# Shaping a helical minibinder against MsrA

A tryptophan is the landmark of this site, its broad indole ring lying two places along the chain from a cysteine. Both belong to the target, peptide methionine sulfoxide reductase MsrA from Methanococcoides burtonii. The binder is a 91-residue miniprotein. Every structure and every verdict on binding described here is computed, and none is measured.

Target sequence: MERATFAAGCFWGVEAAFSKVEGVISTKVGYTGGTLKDPTYKDVSTGSTGHAESIDIIFDESVITYGELLEVLWNTHDPTTKDSQGPDHGSQYRSAIFYHDDAQREAALRSREQLERSGKYDSTIKTEIVKASEFSPAEDYHQKYFQKLQFKR

Starting binder: GLAALARFAEFNELLAEIRALVEGVVDEDERHRLRDALYFFEIFGRNTPSDSKRFREVMELALDFREFIEDLIRESREENDRDARGDRLHQ

Predicted starting complex, target first:
């Protein structure tokens, strides 16, 4: 069991993208990368806390590699914009990889460089690669948002 | 192939339907969050081969999302209709 933490804009869709991936054991959406303790969605929405909307993932490394999780990440968002994602502007919507060890840091750097060299985007990849810090879970309303829609039927 | 192109076209038609529905949601905060969710589908669809298992899974999720928004709009209209009929009783 390993842990991965990413930010890629609005975390509802990001969680949906990861939650059905074979080898992903659990997901939790929340806030990380800033300094305010026990932040709420409203606090983070100001854009002034330094927190990013993020997903915390527990995965089975024997089933899916961290590199494969990074490929899923790149499919969830546009990583070429700074402090924004689509219609959302503010540092809380930034693209970021929060690594938990040196192996993850190295894999993230290689994956970003490979994406940069692929020619998929005309602009440079703006994704931050930084050491993971405290992860603050978001309110229950935000957890598994799309999964909950499927169960309402 | 042609089948993959047809699936991608179907997905884009679905997203256009969802976009129209989202813009009909009255609550501004809810509409904003639904726009964010729609943007995810647009990006994921562009980045995922339309003949893949993952694309089919995302298509199903988008269909559930459309139905959810349809229900939101219907429930909002029904609530407004009930309020209008019973407005003087709830003063």
């Amino acid at each position: 069991m390993e842990r991965a933490t990413f930010a890629a804009g609005c975390f509802w869709g990001v969680e949906a993208a990861f939650s059905k991936v074979e080898g992903v054991i659990s997901t939790k959406v929340g806030y990380t990368g800033g300094t305010l303790k026990d932040p709420t969605y409203k606090d983070v929405s100001t854009g002034s806390t330094g927190h990013a909307e993020s997903i915390d993932i527990i995965f089975d490394e024997s089933v899916i590699t961290y590199g494969e999780l990074l490929e899923v990440l790149w499919n969830t968002h546009d990583p070429t914009t700074k402090d924004s994602q689509g219609p959302d502007h503010g540092s809380q919507y930034r693209s970021a990889i929060f690594y938990h060890d040196d192996a993850q840091r190295e894999a993230a750097l290689r994956s970003r460089e490979q994406l940069e060299r692929s020619g998929k985007y005309d602009s440079t990849i703006k994704t931050e690669i930084v050491k993971a810090s405290e992860f603050s879970p978001a309110e229950d309303y935000h957890q598994k948002y799309f999964q909950k829609l499927q169960f309402k039927r | 192939g042609l089948a993959a192109l047809a699936r991608f076209a179907e997905f884009n038609e679905l997203l256009a339907e969802i976009r129209a529905l989202v813009e009909g949601v009255v609550d501004e905060d809810e509409r904003h969050r639904l726009r964010d969710a729609l943007y995810f589908f647009e990006i994921f669809g562009r980045n995922t081969p339309s003949d893949s298992k993952r694309f089919r899974e995302v298509m199903e999720l988008a269909l559930d999302f459309r139905e959810f928004i349809e229900d939101l709009i219907r429930e909002s209209r029904e609530e407004n209709d009930r309020d209008a009929r019973g407005d003087r009783l709830h003063q």

At the outset, binder helix 2 runs across the target's C10, W12, G13 and A17 and reaches the loops around H77 and P87. Binder helix 3 lies against the target's F146, L149 and Q150. Each step makes one or more swaps in the parent, the best design up to that point, and is judged against it.

## 1. D36→A/L61→M

The predicted effect of D36→A/L61→M on binding is an improvement. On binder helix 2, D36 touches the target's C10 but holds its carboxylate near another, that of target D88. Alanine keeps the contact and removes the like charge. On helix 3, L61 rests against target F146 and Q150, whereas the more flexible methionine meets A16.

Elsewhere, binder R33 gains a hydrogen bond to target Y41 and a salt bridge to E53, while binder Y39 loses its hydrogen bond to target Q85. Relief of repulsion is a plausible cause of the gain, though the two swaps cannot be separated. Both pass into the new parent.

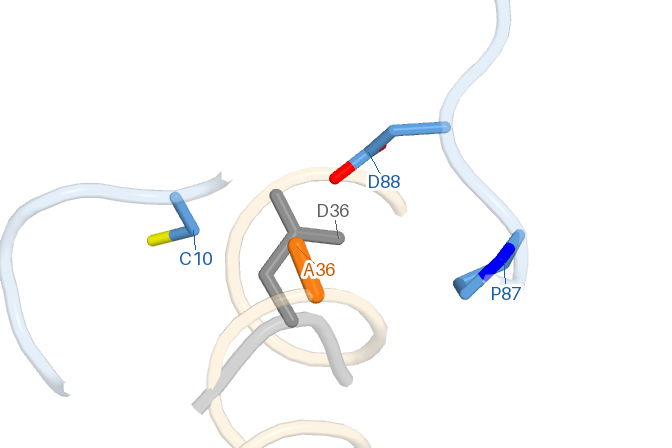
D36→A beside target C10, P87 and D88, with the old side chain gray, the new one orange and the target's residues blue. Throughout, dashed lines are the polar contacts of just the one model drawn; the description keeps to bonds found in a majority of the models.

## 2. R33→Q

Per the model, R33→Q probably leaves recognition of the target intact. Like arginine, glutamine at this helix 2 position lies against target W12 and Y41 and forms a hydrogen bond to the tyrosine. Being neutral, it gives up the salt bridge to target E53, which therefore seems dispensable. The parent keeps R33.

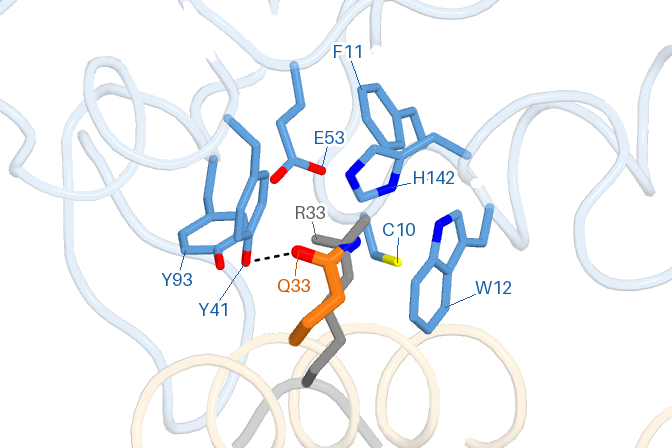
R33→Q among target W12, Y41 and E53.

## 3. F40→Y

F40→Y is a probable impairment in the prediction. Binder F40, midway along helix 2, sits against target G13, A17 and T76. Tyrosine hydrogen-bonds to the backbone of target A8 and touches G9, C10, G13, V14, T76 and H77, but it leaves A17. Binder N47 also loses its hydrogen bond to target K120.

The likely lesson is that accommodating the hydroxyl disturbs a good fit, at a cost the new contacts do not repay. F40 stays.

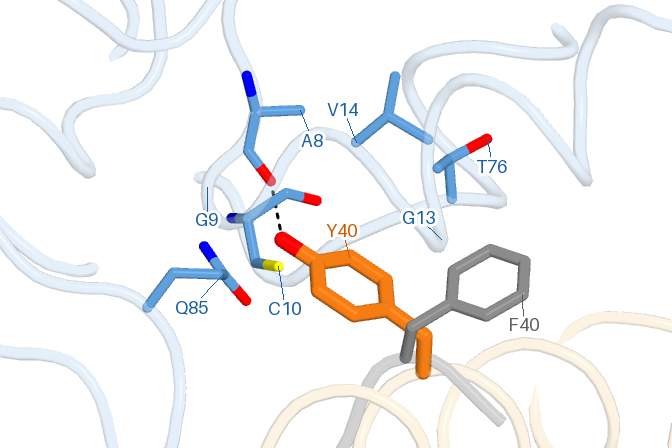
F40→Y with target A8, C10, G13, V14 and T76.

## 4. R33→W/A36→L/F41→W/E60→H

What R33→W/A36→L/F41→W/E60→H does to predicted binding is reduce it sharply. The binder can no longer be placed reliably, so there are no new contacts to read. In the parent, R33 engages target W12, Y41 and E53, A36 touches C10, binder F41 meets F146, and E60 only grazes Q150.

The three helix 2 swaps all add bulk at the interface, so crowding is a reasonable guess, but none can be singled out. The variant is dropped.

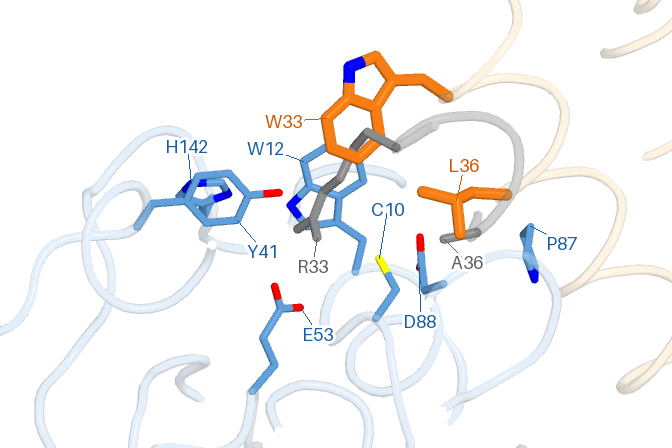
R33→W and A36→L near target C10, W12, Y41 and P87.

## 5. F40→M

Judged against the parent, F40→M brings a reduction in computed binding. Methionine retains the contact with target G13 but lets go of A17 and T76, and binder M61 loses touch with target A16.

A glycine in a helix leaves backbone exposed, which a flat ring can cover well. Taken with the tyrosine result, this suggests that the spot suits a ring with no polar tip better than a slim, flexible chain. Phenylalanine is retained.

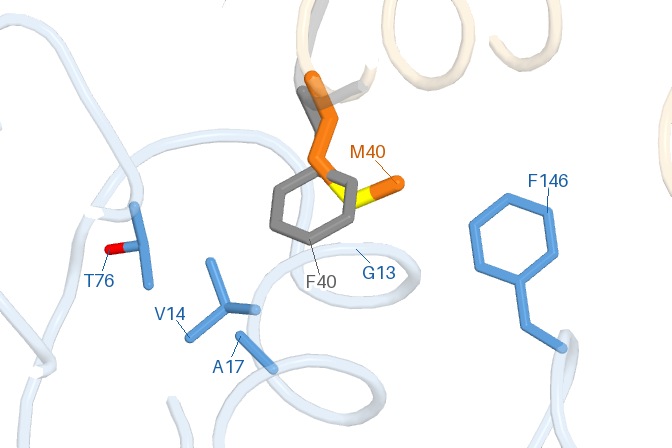
F40→M beside target G13, A17 and T76.

## 6. R33→Y/Y39→S

According to the model, R33→Y/Y39→S probably impairs recognition of the target. Tyrosine at binder position 33 touches target C10, W12 and Y41, but lacks arginine's hydrogen bond to Y41 and its salt bridge to E53. Further along helix 2, Y39 covers the target's Q85, G86 and P87 loop, which the small serine hardly reaches.

Step 2 suggests the salt bridge matters little, leaving the lost hydrogen bond and the uncovered loop as likelier causes. Neither swap is kept.

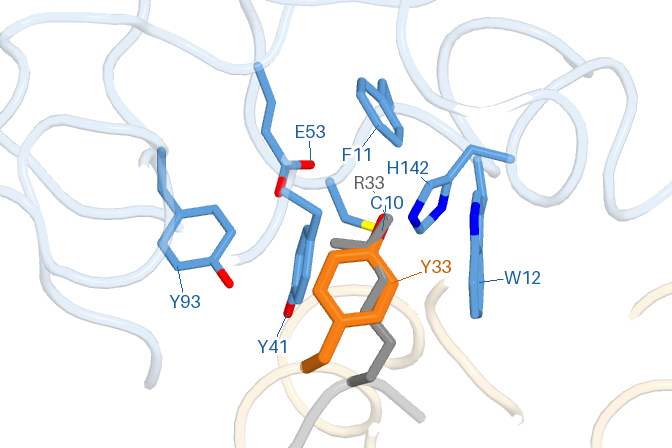
R33→Y among target C10, W12, Y41 and E53.

## 7. N47→Q

For N47→Q, the computed verdict is a probable impairment. Binder N47, late in helix 2, hydrogen-bonds to the backbone of target N75 and to K120. Glutamine still touches N75 but makes neither bond, presumably because its extra methylene carries the amide out of position.

Binder R54 picks up a hydrogen bond to the backbone of target A17, while R33 loses its salt bridge to target E53. The parent is unchanged.

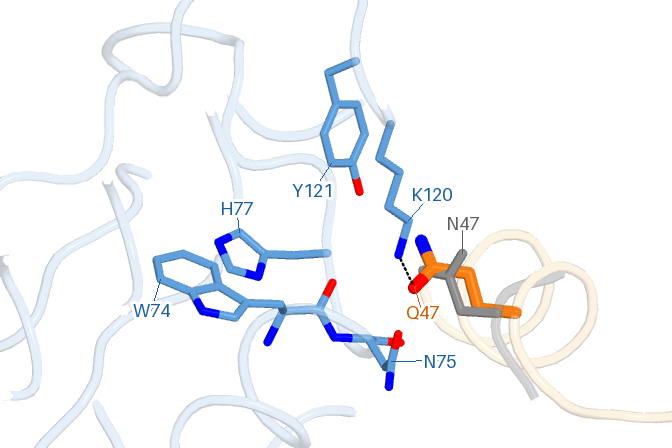
N47→Q beside target N75 and K120.

## 8. E60→D

What E60→D does to modelled binding is essentially nothing. On binder helix 3, E60 only brushes target Q150, and the shorter aspartate has no lasting contact at all. Binder H32 gains a hydrogen bond to target Y93, and R33 again loses its salt bridge to target E53. Shortening a peripheral side chain while keeping its charge appears harmless, and E60 remains.

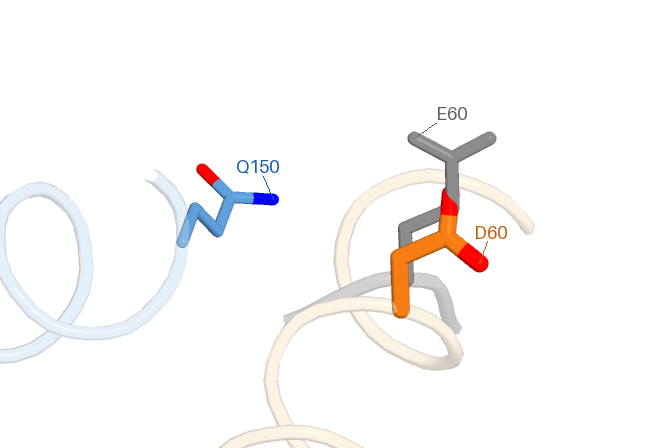
E60→D near target Q150.

## 9. R33→L/F40→L/N47→S/D64→N

The expected effect of R33→L/F40→L/N47→S/D64→N on binding is a large reduction. No dependable arrangement of the complex emerges. The swaps alter R33's contacts with target W12, Y41 and E53, the ring over G13, the amide that bonds to N75 and K120, and the helix 3 contact with Q150.

Binder positions 40 and 47 have each proved sensitive alone, so they are natural suspects, although this variant cannot apportion the loss. All four swaps are discarded.

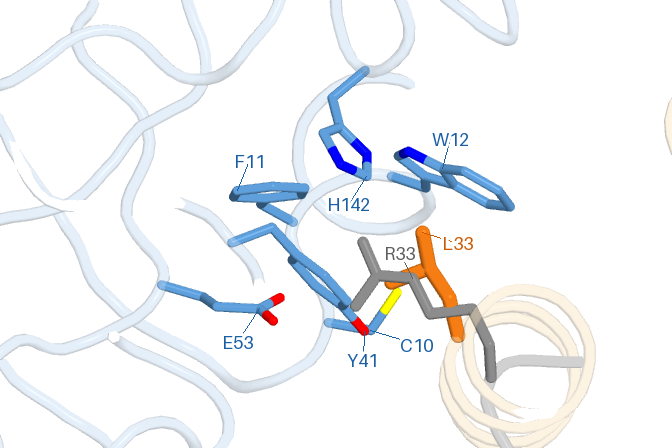
R33→L near target W12, Y41 and E53.

## 10. F44→Y

Per the model, F44→Y probably enhances recognition of the target. Both rings at this helix 2 position rest against target A17, N75 and T76, and no hydrogen bond to the target appears for the new hydroxyl. Binder R33 even loses its bond to target Y41.

The contacts do not explain the gain. They do suggest that position 44 has room for a hydroxyl without displacing the ring, unlike position 40. Y44 joins the parent.

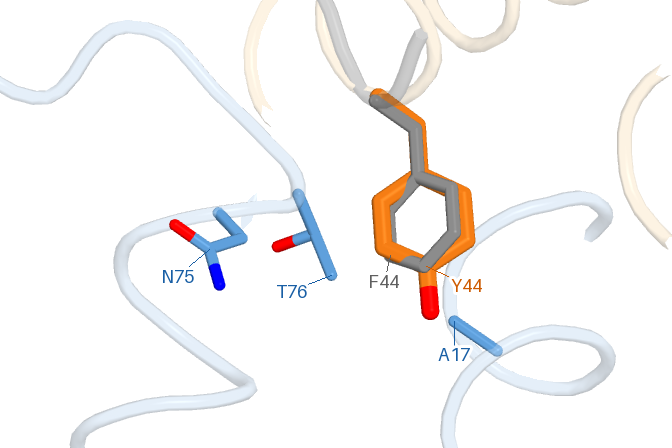
F44→Y against target A17, N75 and T76.

## 11. I43→P

I43→P is a probable impairment, and the predicted loss is severe. Binder I43 nestles against target T76 and H77, but with proline there the model finds no convincing placement for the binder. Proline lacks the backbone amide hydrogen needed within a helix, so it may distort helix 2, which carries much of the interface. Isoleucine stays.

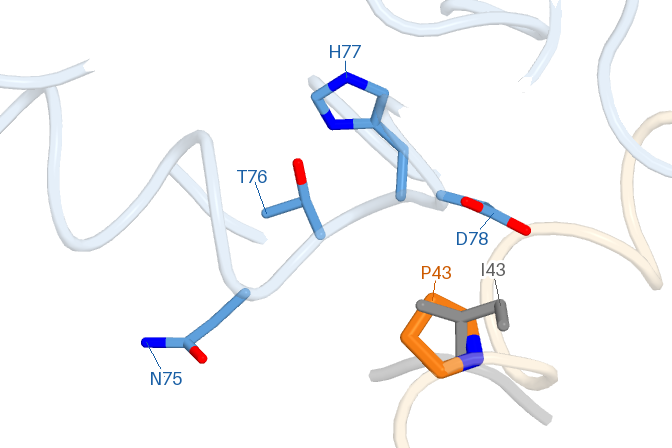
I43→P beside target T76, H77 and D78.

## 12. N47→T

Relative to the parent, N47→T reduces predicted binding. Threonine preserves both the contact with target N75 and the hydrogen bond to its backbone, but it makes no bond to K120.

The longer glutamine and the shorter threonine thus share the loss of that bond, and both fare worse. Asparagine seems to have the right reach to serve both partners, and it is kept.

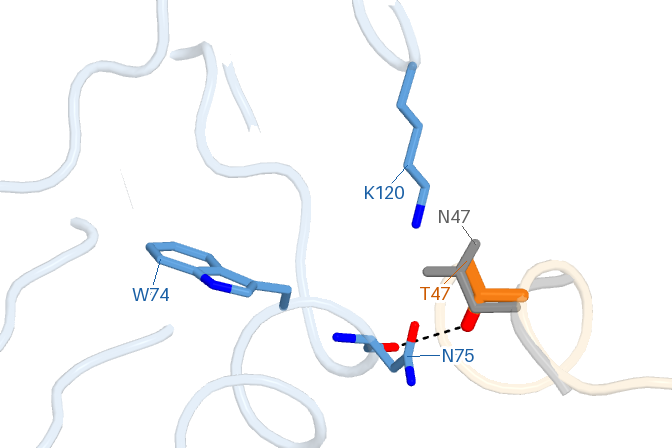
N47→T beside target N75 and K120.

## 13. D64→L

The computed effect of D64→L on binding is an improvement. On binder helix 3, aspartate and leucine both touch target Q150, so the contacts offer little explanation. The starting design has a salt bridge from D64 to target R153, but the parent no longer shows it.

An unpaired charge may be a poor use of this position, and leucine also favors a helix more than aspartate does. L64 is carried forward.

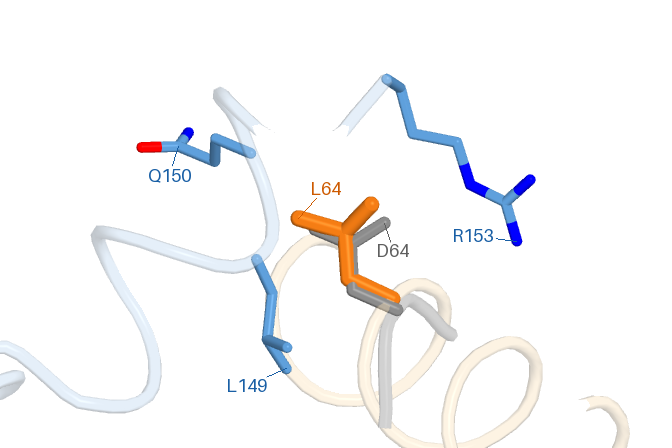
D64→L near target L149, Q150 and R153.

## 14. D29→L

In the model, D29→L probably impairs recognition of the target. Neither residue at this early helix 2 position makes persistent contact with the target, though binder R33 loses a contact with target C10.

Any explanation is indirect. Aspartate often stabilizes the first turn of a helix, and an exposed leucine would offer little in exchange. D29 remains.

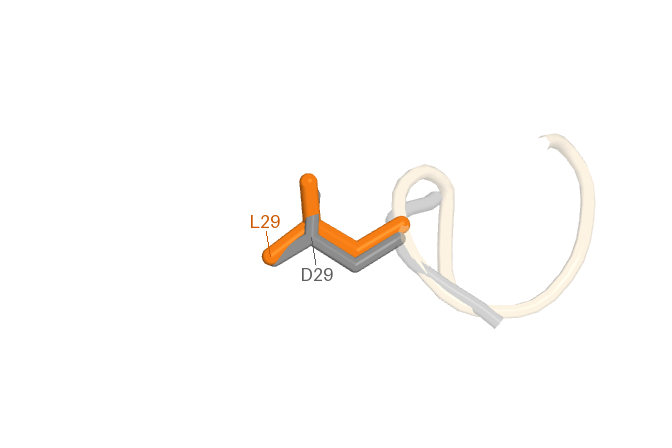
D29→L, with no target residue near enough to be drawn.

## 15. F68→R

The prediction for F68→R is a probable improvement. On binder helix 3, F68 lies against target Y145 and L149, while arginine touches only L149. Binder R33 gains a contact with target F11, and binder E57 loses one with target K20.

These changes do not clearly account for the result. Arginine may suit the rim of the interface, where its aliphatic stem can meet a leucine while its charge stays in water. R68 enters the parent.

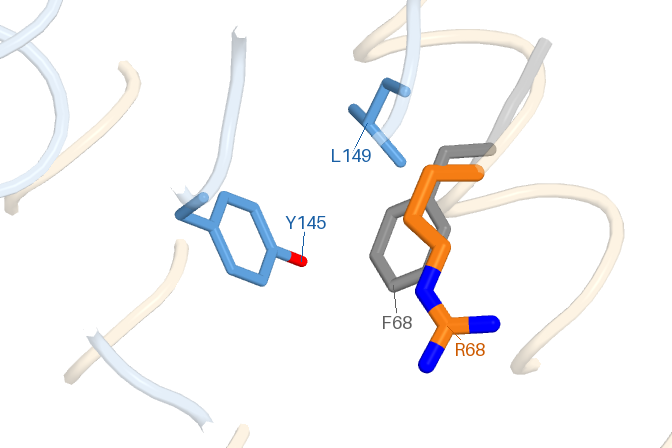
F68→R beside target Y145 and L149.

## 16. H32→R/F41→A/E57→D/L64→Q

What H32→R/F41→A/E57→D/L64→Q does to predicted binding is improve it. The binder also shifts on the target. On helix 2, H32 scarcely reaches target D88, whereas arginine forms a salt bridge with it and hydrogen-bonds to target Y41 and Y93. Binder F41→A gives up the contact with target F146.

On helix 3, D57 settles against target K20, which E57 only skims. Position 64 moves from target L149 and Q150 to K20, where glutamine makes a hydrogen bond. Binder D29 now bonds to target Y41, and binder E30 touches target W12 and bonds to Y141. Binder R33 and A37 lose their contacts with target F11 and W12, respectively.

Removing a bulky ring may allow a seating with better polar pairing, but no swap can be credited alone. All four are adopted.

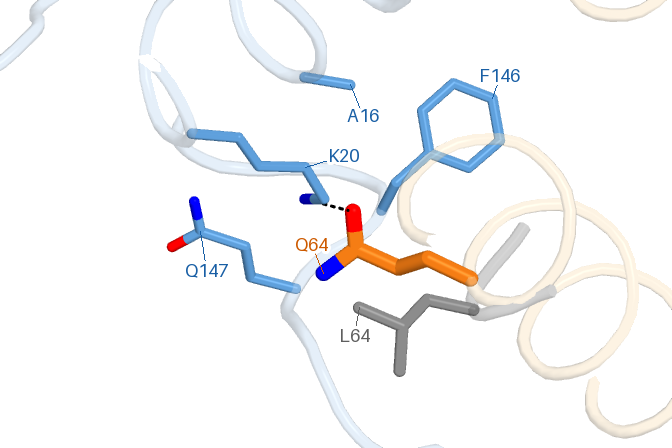
L64→Q near target A16, K20 and F146, with the old binder overlaid on the new pose.

## 17. R32→Q

The modelled effect of R32→Q on binding is neutral. Glutamine loses arginine's salt bridge to target D88 and its hydrogen bonds to target Y41 and Y93, and finds no stable partner. Those interactions are therefore unlikely to be the main source of the previous gain, perhaps because water competes well for exposed polar groups. The parent keeps R32.

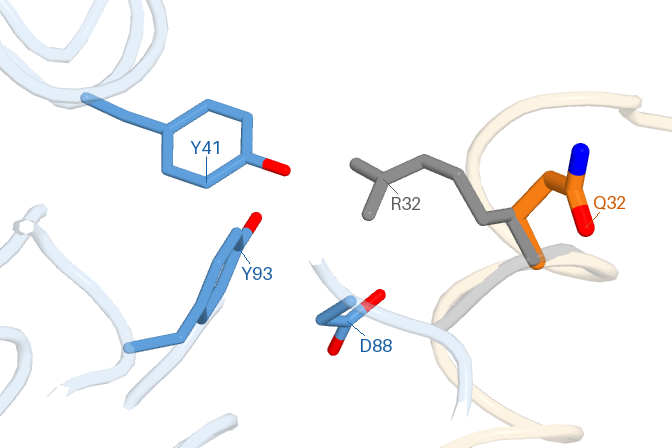
R32→Q near target Y41, D88 and Y93.

## The resulting design

The best design overall comes from step 16. It is predicted to bind far better than the start, with a confidently modelled interface, and differs from it by H32→R/D36→A/F41→A/F44→Y/E57→D/L61→M/D64→Q/F68→R.

Final binder: GLAALARFAEFNELLAEIRALVEGVVDEDERRRLRAALYFAEIYGRNTPSDSKRFRDVMEMALQFRERIEDLIRESREENDRDARGDRLHQ

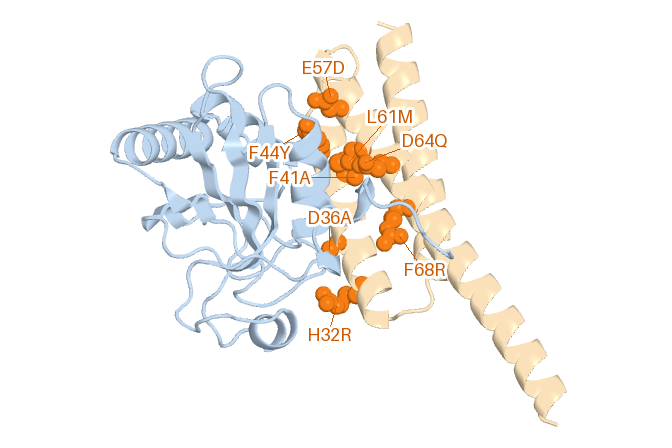
The whole final complex, with the target pale blue, the binder pale orange and the side chains that differ from the start as orange spheres.

## What this target wants

The predictions favor an unbroken helix 2 with phenylalanine at binder position 40, over target G13, V14, A17 and T76. Beside it they favor tyrosine at 44, and asparagine at 47 to link the target's N75 backbone with K120. Binder I43 and Y39 cover the loops around target H77 and P87, and a small, uncharged residue at 36 appears to suit the space near C10 and D88. Against target W12 and Y41, binder position 33 accepts arginine or glutamine, both long and able to donate a hydrogen bond. The salt bridges from 32 and 33 look optional.

On helix 3, the favored design sets M61 against target A16, A17 and K20, and F65 against A16 and F146. An uncharged residue at 64 does better than aspartate, and arginine is preferred to phenylalanine at 68, where it finally bonds to the backbone of target Y145.

The predictions argue against proline within helix 2, tyrosine or methionine at 40, glutamine or threonine at 47, leucine at 29, and several bulkier side chains introduced together on the binding face.